# Fitting a nanobody to a thiol-disulfide oxidoreductase

A surface that mixes charged side chains, hydrophobic ones and exposed backbone poses a chemical problem: a binder must cover the nonpolar parts while giving new partners to the polar groups it strips of water. Here the surface belonged to a thiol-disulfide oxidoreductase from Bacillales, and the binder was a nanobody. All structures and outcomes described were computed, and none was measured in an experiment.

Target sequence: MKIRNPMPPLEGEEVILNEHKFERQIEGRLVLIYFWSISCKQCEGSLVKLNELKQIFRSKLNILTVHMPRAEKDKAMDPIKDKIENLAIPFPVFVDSELKISDAFQNQIVPAFYLFDQEGLLRFYKVGLMSTKQLEQKISRII

Starting nanobody: DVQLVESGGGLVQPGGSLRLSCAASESISRRSIKAWYRQGPGEQRELVAVITSSGSPSYADSVKGRFTISRDNAKNMVYLLMSNLRPEDTAVYYCNRLFRRPWGQGTQVTVSS

Co-folded model of the target and the binder:
């Protein structure tokens, strides 16, 4: 992914979990795409903190998540569903077991963060851990 | 290059029905997640309905129970059946892959007595 590239299509044969959490309002909003895996313990802390970020920006920010397997065992659907329930994840979860979304983003590592502006163009990304404070600062500079 | 083309809009009285169609070209994956959006006069564009690759629908509260989204993957078509239409449903309706740009021309729906 390069800065100012449009968001790749979110497509494939994958199931979307928590689909009822899709935001209705899309105009004038940033989109944060978060890549995670059930086998990534560091990813869990960020998921909880993303809800805090959502509360700060509310209607100005949409958050979507992509479950990216790191091994074949990460593809099992029941463990993914259990993790979403146990962490009370409040965002849609794209189950990317065939890595179609991950490949379109050229993303190889979790956690990863991709921030798109109100026109759907990539403004920032980070592969690896990133604090909620750092994300807040990046979002504030674009809004 | 026109990739998704909306059609089926028109003028209808309150309580009436319309069926919108979205024809996607072969360059658009027939399994991509599709959505209908609308933009009313002086309003921001809003998400109206989503349909997943497997055919699972989701709706905005304002249209739930009145609108039905469906798809025919073999034809690369998406539909929006709108029933019990109200004046506030007046908008240009757009079809696209979820969260993708650019927008097409859309199809105008006008609900007026």
């Amino acid at each position: 992914m390069k800065i100012r590239n449009p968001m790749p299509p979110l497509e494939g044969e994958e199931v979307i979990l928590n689909e009822h959490k899709f935001e209705r309002q899309i105009e004038g909003r940033l989109v944060l795409i978060y890549f995670w895996s059930i086998s990534c313990k560091q990813c869990e802390g960020s998921l909880v903190k993303l809800n805090e970020l959502k509360q700060i920006f509310r209607s100005k920010l949409n958050i979507l998540t992509v479950h990216m397997p790191r091994a074949e065992k990460d593809k099992a659907m029941d463990p993914i569903k259990d993790k979403i329930e146990n962490l009370a994840i409040p965002f849609p979860v794209f189950v990317d077991s065939e890595l179609k979304i991950s490949d379109a983003f050229q993303n190889q590592i979790v956690p990863a963060f991709y921030l798109f502006d109100q026109e759907g163009l990539l403004r920032f990304y980070k592969v690896g851990l990133m604090s909620t404070k750092q994300l807040e600062q990046k979002i504030s500079r674009i809004i | 290059d026109v990739q998704l083309v909306e059609s089926g809009g028109g003028l209808v009285q309150p309580g009436g029905s319309l069926r919108l169609s979205c024809a996607a070209s072969e360059s658009i994956s027939r399994r991509s997640i599709k959505a209908w959006y609308r933009q009313g006069p002086g309003e921001q564009r809003e998400l109206v309905a989503v349909i997943t690759s497997s055919g699972s629908p989701s709706y905005a509260d304002s249209v739930k129970g009145r609108f039905t989204i469906s798809r025919d993957n073999a034809k690369n078509m998406v539909y929006l059946l709108m029933s019990n239409l109200r004046p506030e449903d007046t908008a240009v309706y757009y079809c696209n892959r979820l969260f993708r740009r650019p927008w097409g021309q859309g199809t105008q729906v006008t609900v007026s007595s």

Residues are numbered sequentially along each chain, without an antibody numbering scheme. Each candidate was compared with its parent, the best design up to that point.

## CDR1 and its neighbors

The first candidate changed binder isoleucine 33 to tyrosine, and predicted binding was greatly improved. The starting design could not be placed reliably on the target. Tyr33, in CDR1, now made a backbone hydrogen bond with target Leu10 and lay against Leu10, Glu11, Gly12, Ile16 and Phe94. Its broad ring plausibly suited this largely nonpolar patch. This candidate became the parent.

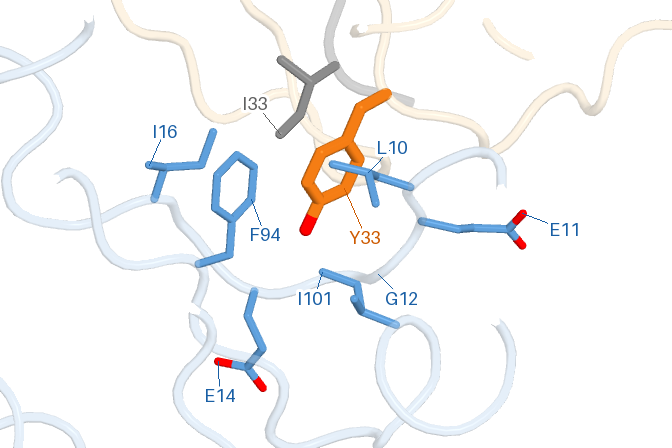
Isoleucine 33 to tyrosine, with the old side chain in gray, the new one in orange and target residues, including Leu10, Ile16 and Phe94, in blue. Here and below, any dashes link polar atoms that lie close in one sampled model; the text goes by what most predictions agree on, which may be fewer bonds.

Changing tyrosine 33 to histidine was strongly disfavored by the calculation. The binder no longer had a well-defined position. Histidine is also aromatic, but its smaller, more polar ring may have been a poor cover for target Ile16 and Phe94.

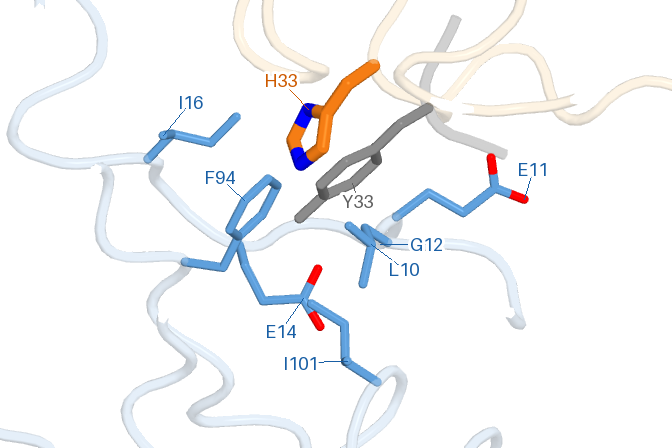
Tyrosine 33 to histidine, near target Leu10, Ile16 and Phe94.

A candidate combining serine 32 to leucine, tyrosine 33 to asparagine and leucine 98 to alanine was predicted to bind far more weakly. Its placement was uncertain too. Binder Ser32 had only grazed the target, whereas Tyr33 and CDR3's Leu98 had both rested on target Phe94, so lost hydrophobic cover was a possible cause.

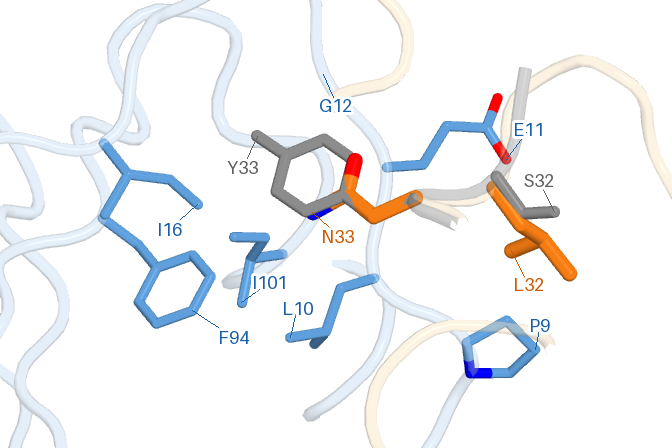
Tyrosine 33 to asparagine and serine 32 to leucine, laid onto the parent's pose beside target Pro9, Leu10 and Phe94.

## CDR2 and CDR3

Serine 29 to asparagine, serine 53 to lysine and arginine 97 to lysine were together predicted to be very harmful. No dependable complex emerged. In the parent, binder Ser29 had hydrogen-bonded to target Glu11, Ser53 in CDR2 had bonded to the Gly12 backbone, and Arg97 had brushed Pro9. The responsible change could not be singled out.

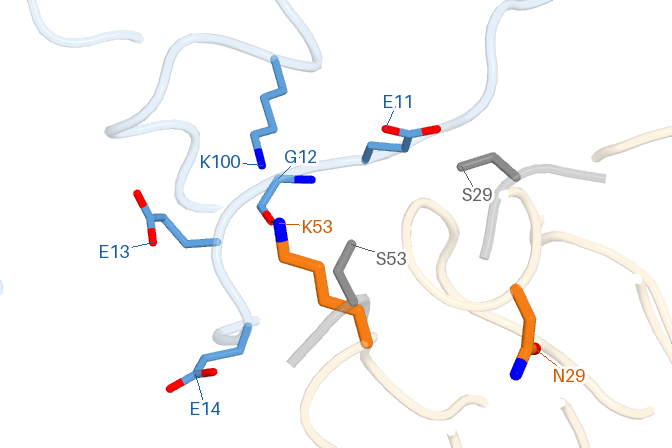
Serine 53 to lysine and serine 29 to asparagine, near target Glu11, Gly12 and Glu13.

With serine 53 to phenylalanine, phenylalanine 99 to tyrosine and arginine 100 to glycine, predicted binding was improved. Binder Phe53 gave up serine's bonds to target Gly12 but still lay against Glu13, and binder Arg31 gained a backbone bond to Gly12. In CDR3, Tyr99 kept the packing on target Met7, Ile26 and Leu64, exchanged Leu10 for Val31, and hydrogen-bonded to Asn62, as its added hydroxyl would allow. Binder Leu98 reached target Leu10 and Phe22, while Gly100 lost arginine's contacts with Met7 and Pro9. The credit could not be divided, and all three changes passed into the new parent.

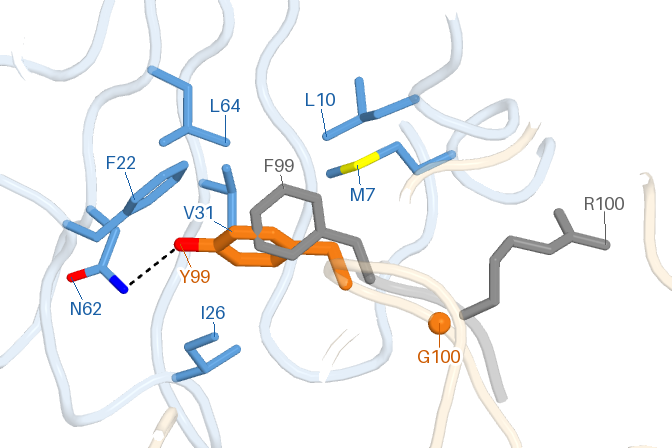
Phenylalanine 99 to tyrosine and arginine 100 to glycine, with target Met7, Ile26, Val31, Asn62 and Leu64.

The calculation strongly disfavored tyrosine 99 to arginine. The arginine touched target Met7, Leu10 and Ile26, but not Val31, Leu64 or Asn62. In the binder's framework, Glu46 lost a salt bridge to target Arg24 and Leu47 came off Ile26. A flexible, charged side chain apparently could not replace a ring in this hydrophobic pocket.

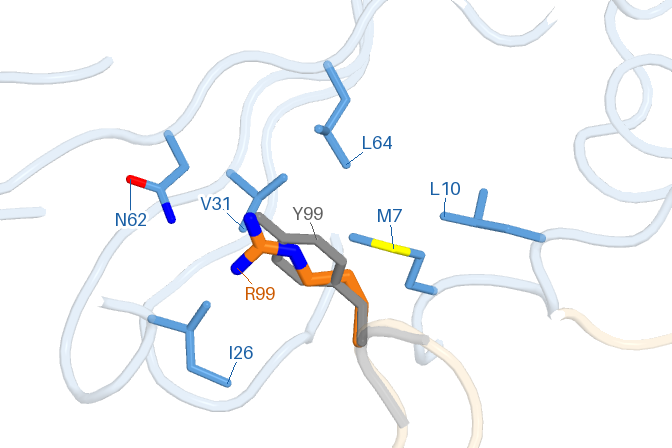
Tyrosine 99 to arginine, among target Ile26, Val31, Asn62 and Leu64.

## The target's Leu10 to Ile16 stretch and its flanks

Predicted binding fell sharply with serine 29 to tyrosine, tyrosine 33 to serine and threonine 52 to asparagine. Binder Tyr29 traded the hydrogen bond to target Glu11 for contact with Pro9, and Asn52 traded packing on Ile16 for a bond to the Glu14 backbone. Little Ser33 only skimmed target Leu10 and Ile16, and binder Arg31 and Phe53 lost their hold on Gly12 and Glu13. The new contacts seemed poor compensation.

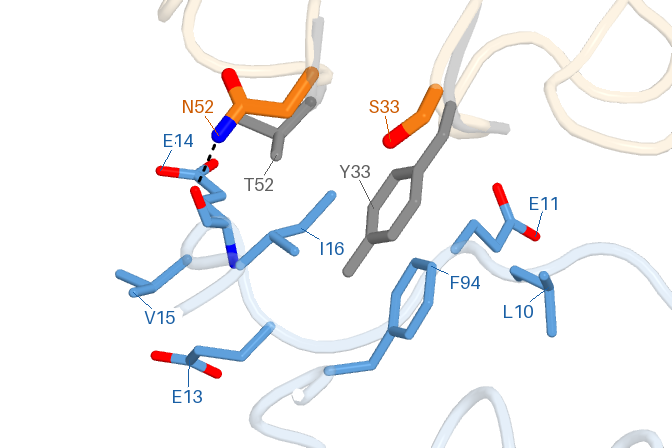
Tyrosine 33 to serine and threonine 52 to asparagine, beside target Leu10, Glu14, Ile16 and Phe94.

Tyrosine 33 to arginine, made alone, was predicted to be very harmful. Arg33 hydrogen-bonded to the backbone of target Leu10, Glu11 and Glu14 and still touched Ile16 and Phe94. However, its backbone-to-backbone bond with Leu10 was gone, as was binder Arg31's with Gly12. The pairing of the two main chains may have mattered more than additional polar contacts.

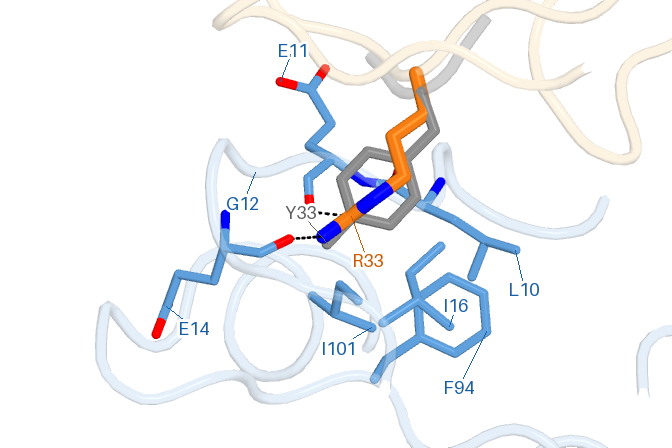
Tyrosine 33 to arginine, with target Leu10, Glu11, Glu14, Ile16 and Phe94.

Serine 54 to lysine, tyrosine 99 to arginine and arginine 101 to glycine gave a candidate predicted to bind much more weakly. It had no reliable docking position. Binder Ser54 had bonded to the backbone of target Glu13, and Arg101 to that of Gln118 and Glu119. Arg99 had already been damaging alone, so the other changes could not be judged.

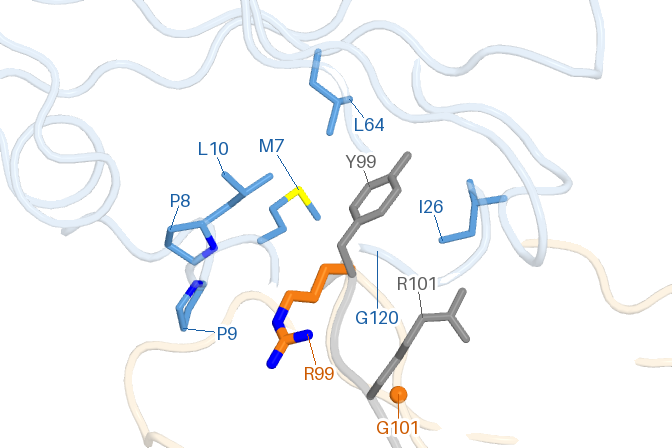
Tyrosine 99 to arginine and arginine 101 to glycine, near target Met7, Ile26, Leu64 and Gly120.

Next came arginine 31 to alanine, threonine 52 to lysine and phenylalanine 53 to histidine, which greatly reduced predicted binding. Binder Ala31 lost the backbone bond to target Gly12 and salt bridges to Glu13 and Glu98, and His53 slipped off Glu13. Lys52 kept contact with target Ile16 and gained a salt bridge to Glu19, but this apparently did not offset the loosening around Gly12.

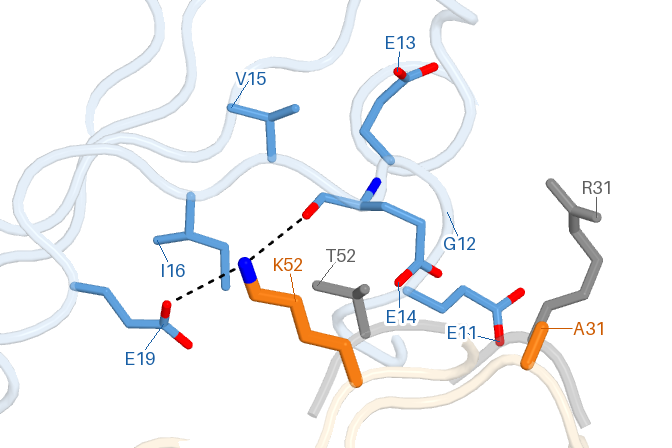
Arginine 31 to alanine and threonine 52 to lysine, with target Gly12, Glu13, Ile16 and Glu19.

The combination of serine 29 to threonine, tyrosine 33 to glutamine and serine 54 to alanine was heavily disfavored by the calculation. Binder Thr29 and Ala54 lost the serines' hydrogen bonds to target Glu11 and Glu13. Gln33 bonded to the backbone of target Leu10 and Glu11 but abandoned Ile16 and Phe94, again suggesting that polar bonds could not replace nonpolar packing here.

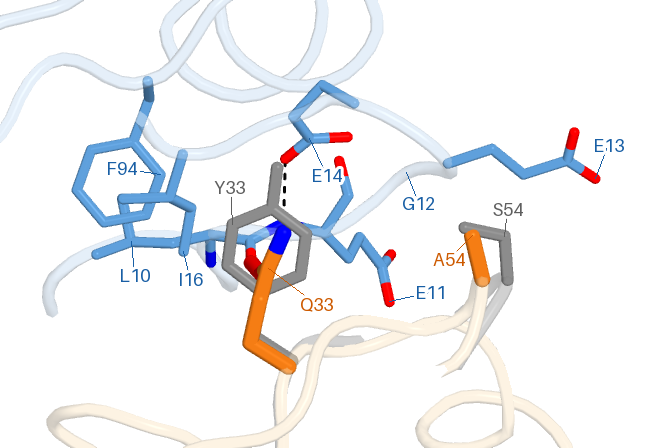
Tyrosine 33 to glutamine and serine 54 to alanine, beside target Leu10, Glu11, Glu13 and Phe94.

## The target's charged residues and adjoining patch

Arginine 31 to tyrosine, serine 58 to glycine and arginine 101 to phenylalanine left predicted binding much reduced. Binder Tyr31 kept the backbone bond to target Gly12 but could not form salt bridges, and Gly58 scarcely reached Glu19. Phe101, having no side-chain donor, lost the bonds to the backbone of target Gln118 and Glu119. Any of these losses could have contributed.

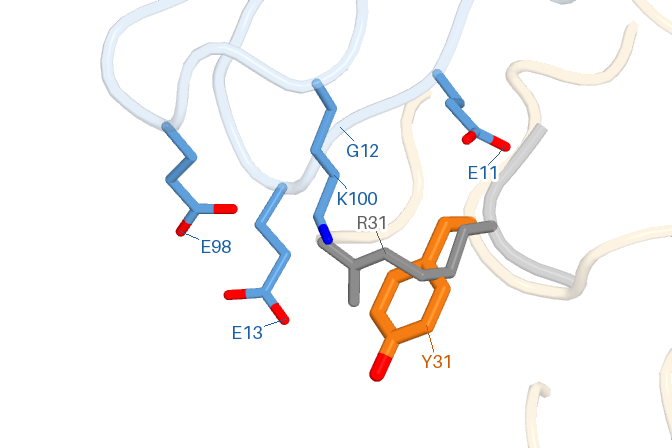
Arginine 31 to tyrosine, near target Gly12, Glu13, Glu98 and Lys100.

Arginine 31 to histidine, tyrosine 33 to isoleucine and serine 54 to threonine were together predicted to be harmless, with no clear gain, so the parent was kept. Binder His31 retained the Gly12 backbone bond and hydrogen-bonded to target Glu13 and Lys100, while Thr54 preserved serine's contacts. Ile33 made the same contacts as tyrosine, although the starting design had failed to dock convincingly with it. Position 33 thus did not require a ring in this setting, perhaps because other changes now steadied the complex.

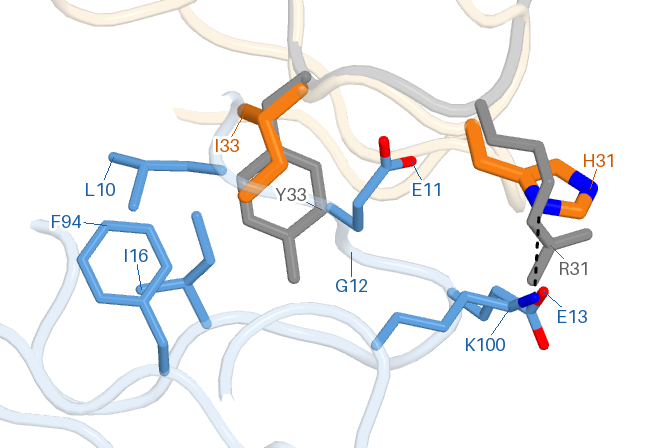
Tyrosine 33 to isoleucine and arginine 31 to histidine, with target Leu10, Gly12, Glu13, Phe94 and Lys100.

A candidate carrying arginine 31 to glutamine, phenylalanine 53 to tyrosine and serine 54 to glycine was predicted to bind more tightly. Binder Gln31 lost the salt bridges but kept the Gly12 backbone bond, and no longer placed a positive charge near target Lys100. Tyr53 added its own backbone bond to Gly12 while staying against Glu13, although Gly54 lost serine's bond to Glu13. Binder Thr52 gained contact with target Val15, and Tyr99 with Leu10. Closer backbone pairing and relieved repulsion may both have helped. This became the parent.

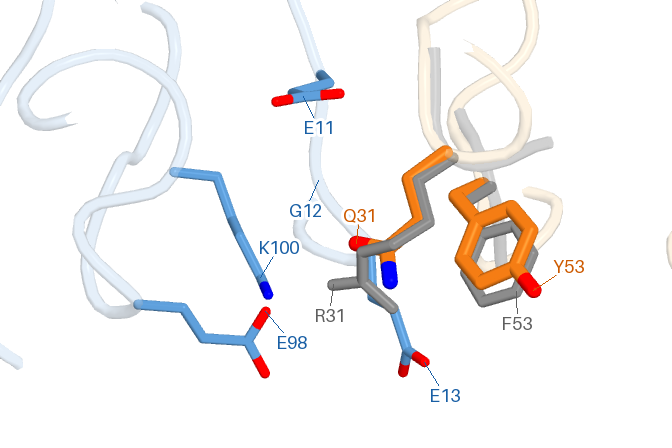
Arginine 31 to glutamine and phenylalanine 53 to tyrosine, near target Gly12, Glu13, Glu98 and Lys100.

Changing tyrosine 33 to tryptophan reduced predicted binding. Trp33 kept the Leu10 backbone bond, reached target Ile101 and bonded to the Gly12 backbone. Elsewhere, binder Tyr37 lost contact with target Ile26, Leu98 with Phe94, and Tyr99 with Leu10. The larger ring may have gained locally by displacing its neighbors.

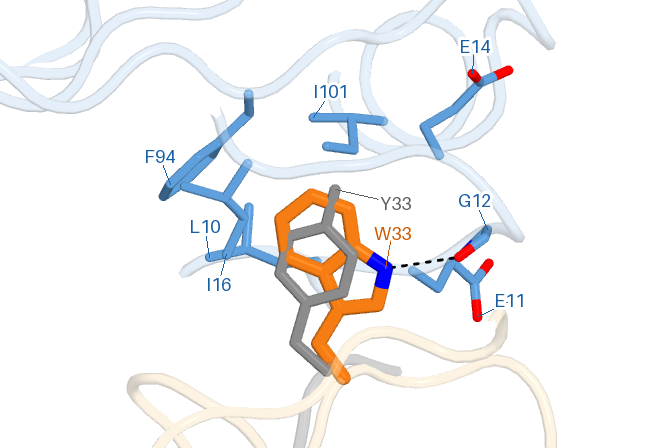
Tyrosine 33 to tryptophan, with target Leu10, Gly12, Ile16, Phe94 and Ile101.

## The whole interface

The best design was the parent carrying Gln31, Tyr33, Tyr53, Gly54, Tyr99 and Gly100. It was confidently placed on the target and predicted to bind far more tightly than the start.

Final nanobody: DVQLVESGGGLVQPGGSLRLSCAASESISRQSYKAWYRQGPGEQRELVAVITYGGSPSYADSVKGRFTISRDNAKNMVYLLMSNLRPEDTAVYYCNRLYGRPWGQGTQVTVSS

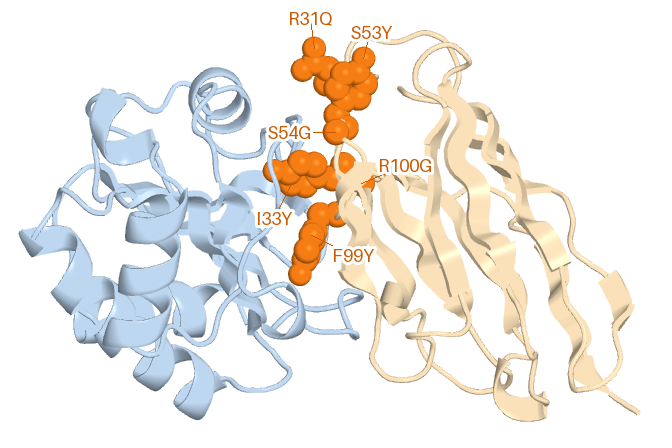
The final complex, with the target in pale blue, the binder in pale orange and side chains that differ from the start as orange spheres.

The predictions favored a binder that paired its backbone with target Leu10 and Gly12, through positions 31, 33 and 53, and covered the neighboring hydrophobic surface. Position 33 suited tyrosine against target Ile16 and Phe94, with isoleucine tolerated in one combination. Position 99 suited tyrosine, whose ring lay among target Met7, Ile26, Val31 and Leu64 while it hydrogen-bonded to Asn62. Position 31 did not need a charge, and position 53 accommodated an aromatic ring against target Glu13.

Supporting contacts, never tested singly, came from binder Leu98 on target Phe22 and Phe94, Thr52 on Ile16, and Arg101 at the Gln118 and Glu119 backbone. The framework added Tyr37 and Leu47 on target Ile26, and Arg45 and Trp103 at Glu27.

The calculations argued against small, strongly polar or oversized side chains at position 33, arginine at 33 or 99, and new hydrogen bonds or salt bridges gained at the expense of backbone pairing and hydrophobic fit.